Variants of a minibinder against a Streptomyces nucleic acid-binding protein

Target sequence: MATTYEFPSDLLAGQEELHQVRAELSALLKRLPWSVEPMDGFSDDNGWRKAERPASPGWTADEQAEVEKLRQREHELAVFVSGHRFWAEVAAAERVEARMKLKHAHEETAEEQE

Starting binder, 87 residues: QSFYFKSKEEAIREISKRGIKEIEEIKEFFKDEELRELLEKIKEAFEEKDYEKIEERLFELLLSPYAKQFDAIYSFLTEMMDGLIMI

This is the structural model for those sequences.
């Protein structure tokens, strides 16, 4: 149940930063080649999923470091959010809904609850 | 991209369905036999909808070198785990 949970402010802030880090990481990865190391591509008559795989030049060391920094922060935030003591206060049957409310808290909640 | 599920059963069902589809797409990009075998094990767990097996197989891929080498693998894992982490 639950339509409303009182999330601790540090948990809310952690979830909000996790959203921001994931958005930054997604935007960065869209600008980078599909592989960290240089690799050959494929483009043949069996590409039935419209998937094409051009050759990848790989990532520079600076690009690798930037991605690793964001991935590390994402991991730290995910561990913080999922391991937060708040979840022990939520009945097991309600934890899925509570996690969904937390993930969507930045959306101001209202419409999805009707 | 965020998921909203009303129950654990719904999350497992919907994430398994999406995961199977994405695995087939990913396998068309990669020729590495070891990676393809890891992906196939995850697909099998999704087909069975066995939550514990799904988690075990996802972590196996996460801890492999492939999650750091390829953005598609990392992105797949984070998407699946995000959808299932409400457990």

The site on this Streptomyces protein included a loop carrying Trp34, Ser35, Val36 and Met39, helical surface at Leu25, Leu29 and Arg71, a strand bearing Arg53, and a helix spanning Val96 to His104. All structures and binding outcomes here were computed, not measured. Each mutant was compared with its parent, the best design up to that point.

The model said Met86→Glu greatly weakened the interface. Binder Met86, in a loop, had no stable target contact, yet the mutant could not be placed reliably. The contacts did not explain the loss.

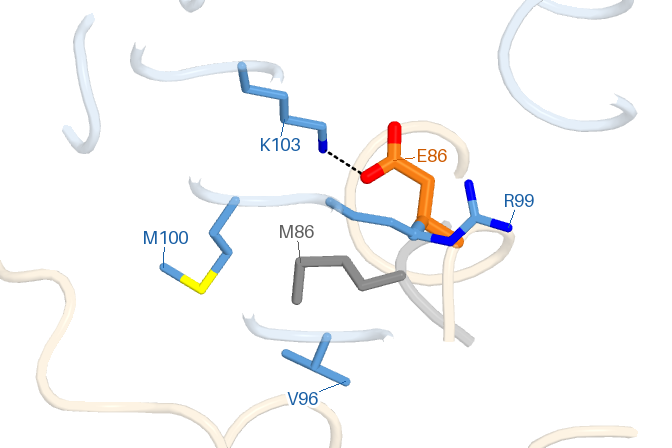
Met86→Glu (old side chain gray, new orange) with target Val96, Arg99, Met100 and Lys103 (blue). In every panel, a dashed line is a polar contact in that particular model; only those that persist from model to model count as bonds in the text.

If Ser2→His and Asp71→Ile were made, the binder was predicted to bind far worse. Its Ser2 had grazed target His104, while Asp71, in helix 5, had rested against target Leu29 and Trp34. No dependable complex emerged, and neither edit could be blamed alone.

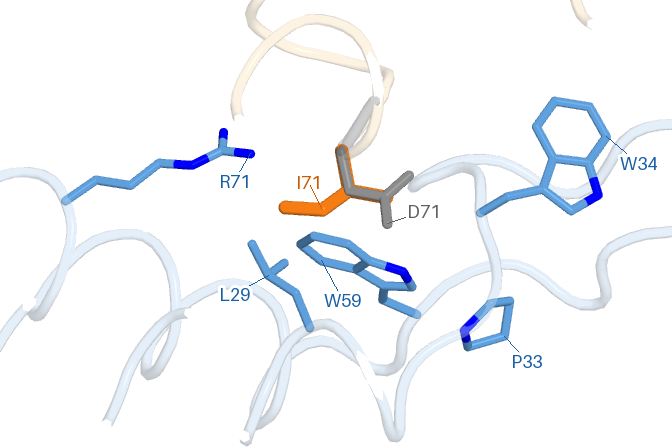
Asp71→Ile overlaid on the parent's pose, with target Leu29, Trp34 and Trp59.

In simulations, the Gln69→Glu mutant bound far less favorably than the parent. Gln69, in binder helix 4, had made a backbone-to-backbone hydrogen bond with target Val36. Glutamate could in principle keep that bond, so repulsion from nearby target Glu37 was a plausible cause, though the mutant's placement was uncertain.

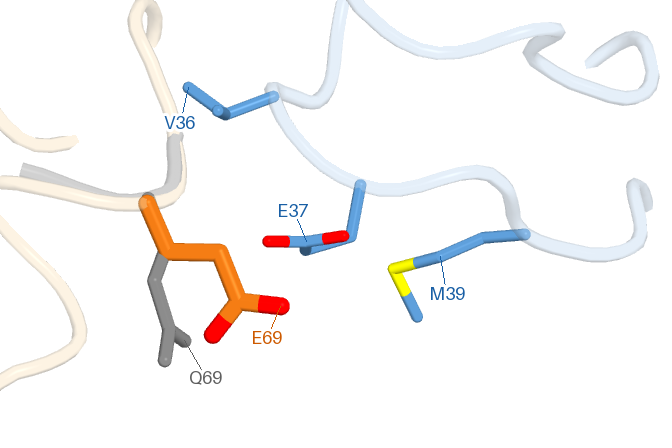
Gln69→Glu overlaid on the parent's pose, with target Val36, Glu37 and Met39.

With Ser75→Leu included, the binder was expected to outbind the parent. The serine in helix 5 had only brushed target Leu29, whereas leucine packed against both Ser26 and Leu29, and binder Tyr74 also reached Leu29. The larger nonpolar side chain probably covered this patch more fully. This mutant became the parent.

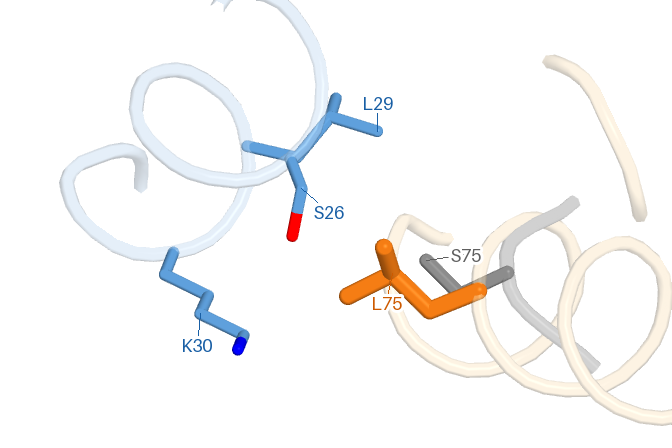
Ser75→Leu with target Ser26, Leu29 and Lys30.

According to the model, Phe70→Tyr with Ile85→Ala left the interface about as strong. Tyrosine preserved the ring's contacts with target Trp34, Ser35 and Met39. Alanine gave up most of the packing on target Val96, Arg99 and Met100, and binder Asp82 lost a backbone hydrogen bond to target Lys103. New contacts, including binder Met86 against target Arg99, may have compensated. The parent was kept.

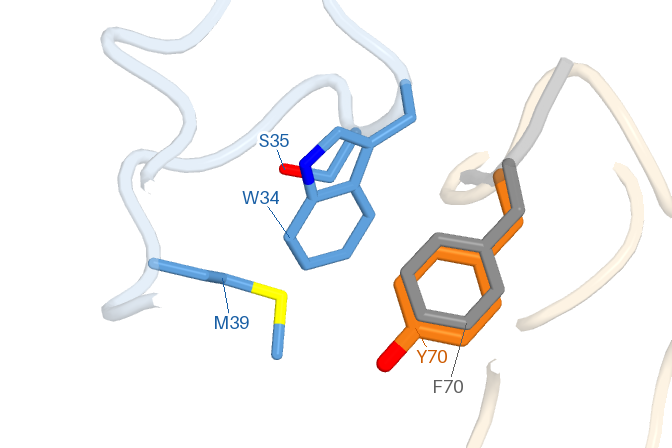
Phe70→Tyr with target Trp34, Ser35 and Met39.

If Phe3→Val was made, predicted binding was far worse. Binder Phe3, in the N-terminal loop, had held target His104 through a backbone hydrogen bond, and the mutant had no convincing bound position. A backbone contact alone did not explain this, but a β-branched residue may have changed the loop's shape.

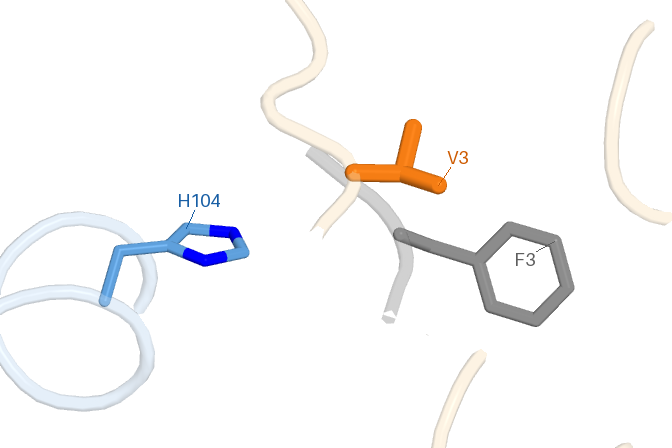
Phe3→Val with target His104.

The simulated Lys68→Glu mutant bound much less favorably than the parent. Lys68, in binder helix 4, had only skimmed target Val36 and Arg71, and reversing its charge left the complex poorly defined. Such light contacts did not account for so large an effect.

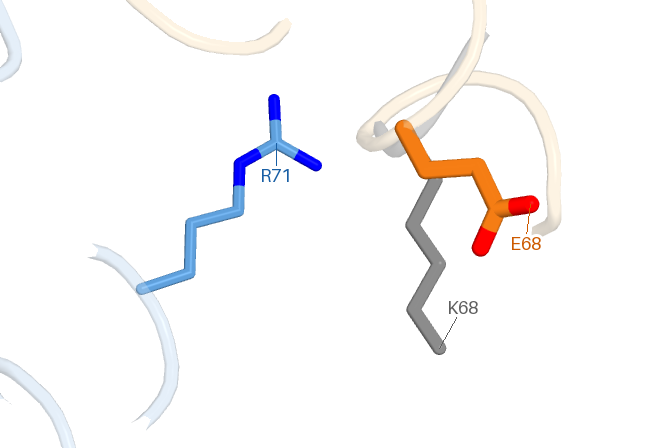
Lys68→Glu overlaid on the parent's pose, with target Arg71.

Carrying Glu47→Lys, the binder was predicted to track the parent closely. Neither residue at this helix 2 position made lasting contact with the target, which probably explained the tolerance. The edit was not retained.

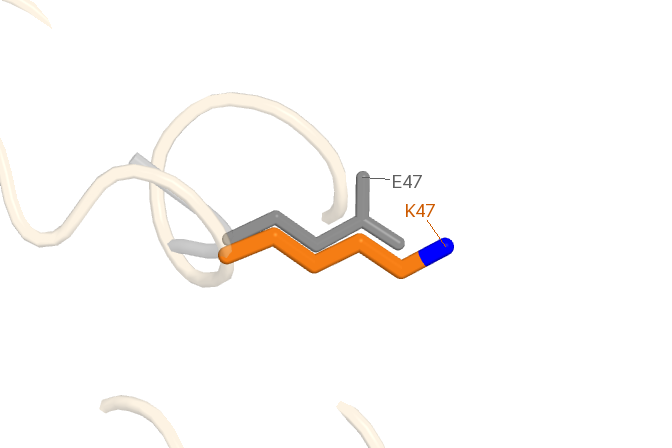
Glu47→Lys, with no target residue near enough to be drawn.

The model indicated that Phe70→Val with Gly83→Met sharply weakened the interface. Binder Phe70 had lain against target Trp34, Ser35 and Met39, and Gly83 had just reached target Met100. The mutant could not be positioned with confidence. Loss of the ring, added bulk in helix 5, or both could have been responsible.

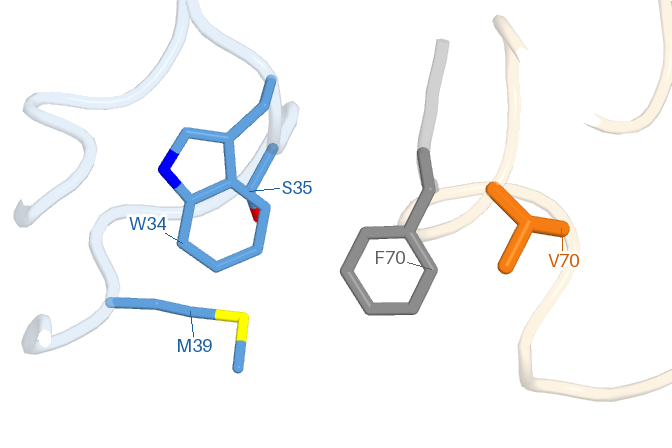
Phe70→Val overlaid on the parent's pose, with target Trp34, Ser35 and Met39.

If Ile26→Leu and Phe29→Trp were made, the binder was expected to bind better. Both lay in helix 1, where position 26 had no persistent target contact before or after. Tryptophan kept the packing on target Trp34 and Arg53, extended it to Pro54, and added a backbone hydrogen bond to Arg53. The broader ring plausibly suited these surfaces, although it was not tested alone. Both edits passed into the new parent.

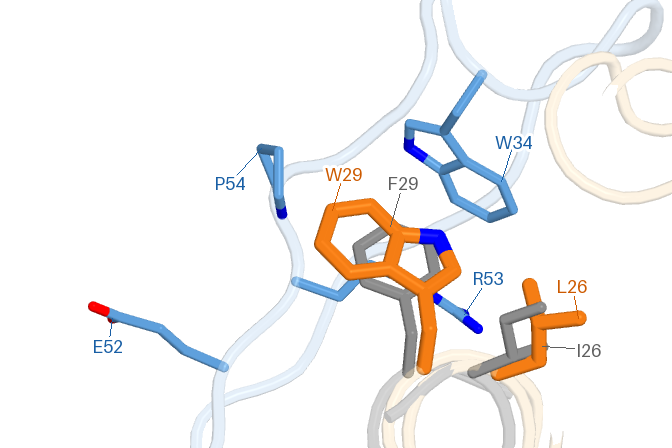
Phe29→Trp and Ile26→Leu with target Trp34, Glu52, Arg53 and Pro54.

In simulations, the mutant with Lys6→Ile and Phe70→Thr bound far less favorably than the parent. Binder Lys6 had made only glancing contact with target Val96, and no reliable complex was obtained after the edits. Another small residue in place of Phe70 suggested that the target's Trp34 loop needed a ring against it, though each test included a second edit.

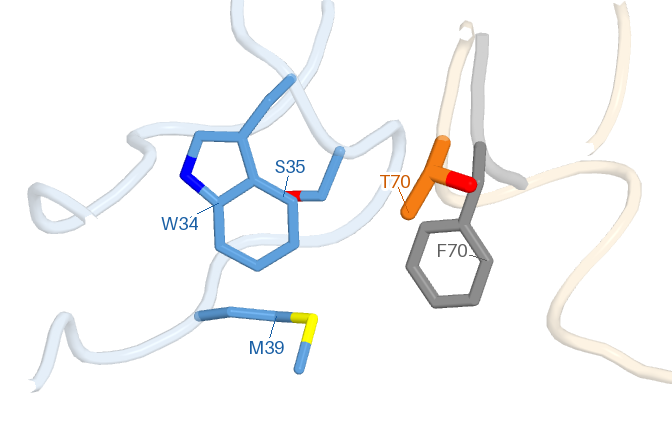
Phe70→Thr with target Trp34, Ser35 and Met39.

With Lys68→Asp and Ile85→Trp included, the binder was predicted to fall far short of the parent. Aspartate formed a salt bridge with target Arg71. Tryptophan still met target Val96 and Arg99, but both it and binder Phe5 lost contact with target Met100. The bulky ring may have disturbed this patch, although an acid at binder position 68 had already scored poorly alone.

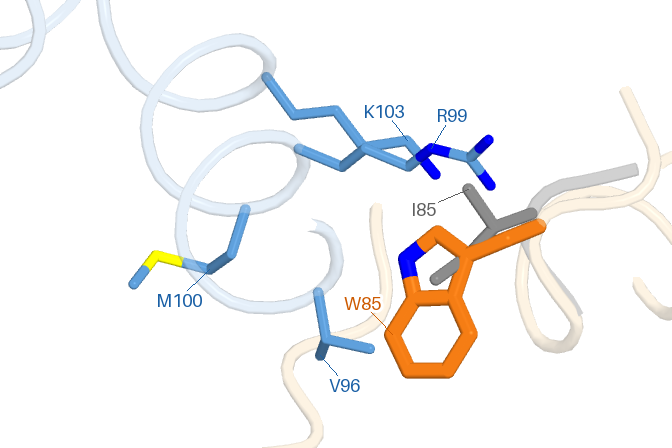
Ile85→Trp with target Val96, Arg99, Met100 and Lys103.

The model said Phe70→Tyr by itself left the interface about as strong. Either ring sat against target Trp34, Ser35 and Met39, so the hydroxyl appeared to be tolerated without adding anything. The parent kept phenylalanine.

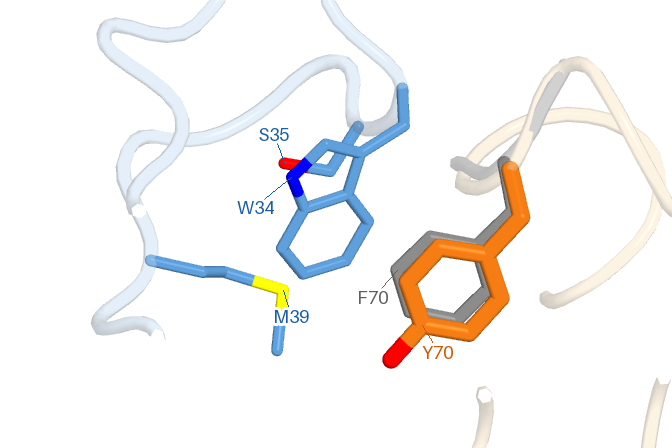
Phe70→Tyr beside target Trp34, Ser35 and Met39.

If Lys8→Arg and Ile85→Val were made, the binder was expected to bind about equally well. Its position 8 stayed at the edge of target Val96. Valine held target Arg99 but let go of Val96 and Met100. Possibly offsetting this, binder Tyr4 reached target Lys101, and binder Ile87 replaced Asp82 in backbone hydrogen bonding to target Lys103. Neither edit was carried forward.

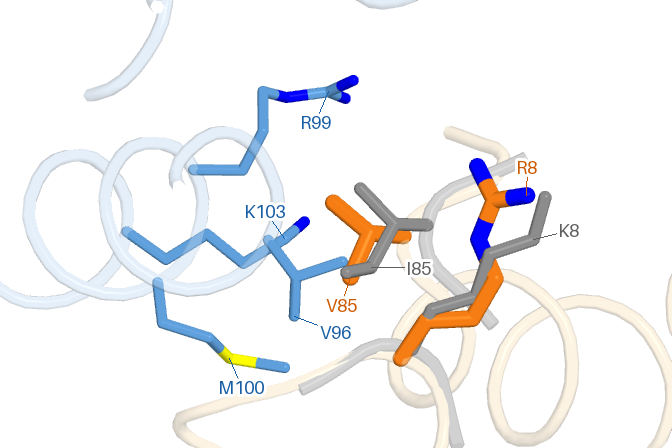
Ile85→Val and Lys8→Arg with target Val96, Arg99, Met100 and Lys103.

In the modelled complex, the mutant with Phe3→Tyr and Asp71→Pro bound more favorably than the parent. Tyrosine kept the backbone hydrogen bond to target His104. Proline, which has no amide hydrogen, lost a backbone bond to target Trp34 but packed against Trp59 as well as Leu29 and Trp34. Its nonpolar ring may have fitted this hydrophobic cluster while steadying the start of helix 5. Hydrophobicity alone seemed a weaker explanation, given the earlier Ile71 mutant. The two edits were not separated, and both entered the parent.

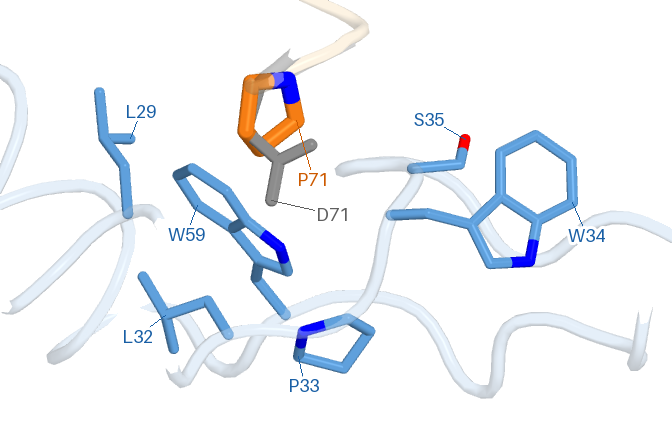
Asp71→Pro with target Leu29, Pro33, Trp34 and Trp59.

With Gln69→Ala and Tyr74→Val present, the binder was predicted to underperform the parent. Alanine kept the backbone bond to target Val36 but lost the hydrogen bond to Ser35 and the contact with Glu37. Valine retained target Leu29 while giving up Leu25, Arg71 and the hydrogen bond to target Glu74. Either shortened side chain could have caused the decline, which came despite a new backbone bond between binder Ile87 and target Arg99.

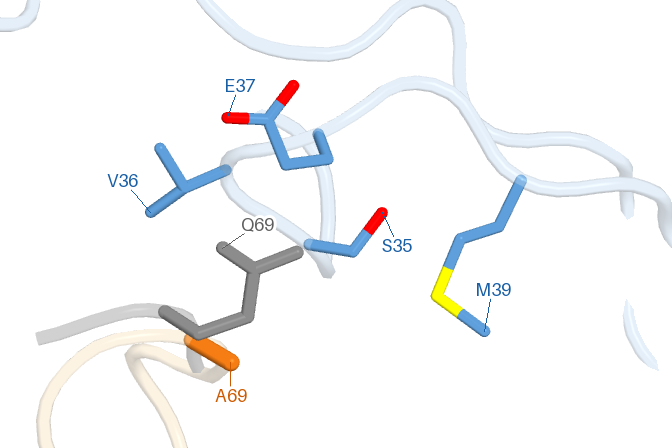
Gln69→Ala with target Ser35, Val36, Glu37 and Met39.

By the model's account, Gln69→Asn left binding essentially unchanged. Asparagine kept the backbone pairing with target Val36 and exchanged glutamine's other contacts for hydrogen bonds to the backbone of target Val36 and Glu37, apparently an even trade. The parent was retained.

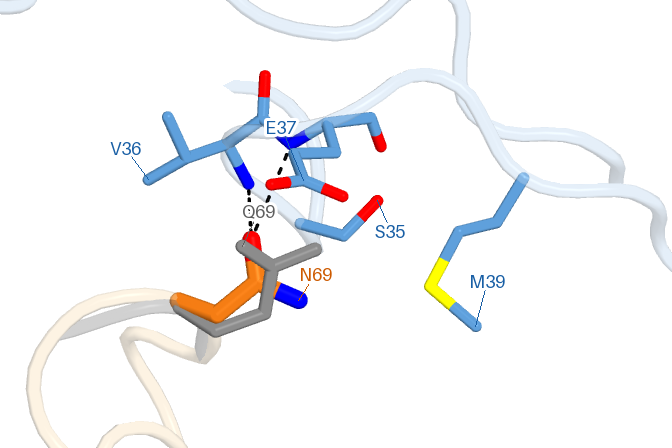
Gln69→Asn with target Ser35, Val36, Glu37 and Met39.

The best design carried Phe3→Tyr, Ile26→Leu, Phe29→Trp, Asp71→Pro and Ser75→Leu. It was predicted to bind far better than the start, with a confidently modelled interface.

Final sequence: QSYYFKSKEEAIREISKRGIKEIEELKEWFKDEELRELLEKIKEAFEEKDYEKIEERLFELLLSPYAKQFPAIYLFLTEMMDGLIMI

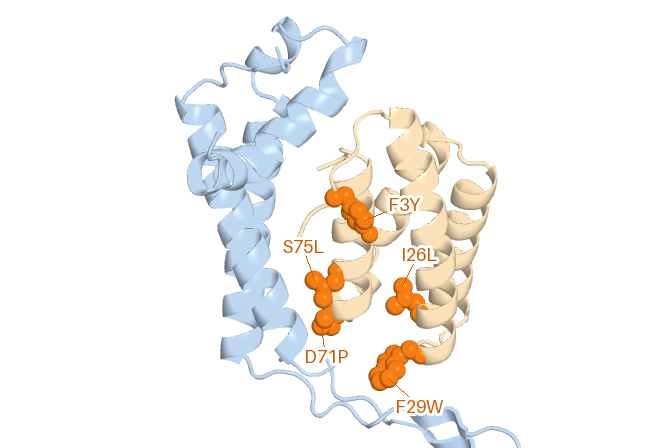
The final complex, with the target pale blue, the binder pale orange and side chains that differ from the start as orange spheres.

The predictions favored an interface centered on binder positions 69 to 75. They preferred a neutral amide, glutamine or asparagine, at 69 beside target Val36, and phenylalanine or tyrosine at 70 against target Trp34 and Met39. Around target Leu29 they favored proline at 71, tyrosine at 74 and leucine at 75, the last being the only gain traced to a single edit. On the flanks, the best binder set Trp29 against target Arg53 and Pro54, an aromatic residue at 3 beside target His104, and Asp82 in a salt bridge with target Lys103. Its Tyr4, Phe5 and Ile85 covered target Met100, though smaller side chains at 85 were tolerated in paired edits.

The predictions argued against glutamate at binder positions 68, 69 or 86 and valine at 3. Less certainly, because the edits came in pairs, they also disfavored small residues at 70, isoleucine at 71, shortening 69 and 74 together, and aspartate at 68 with tryptophan at 85.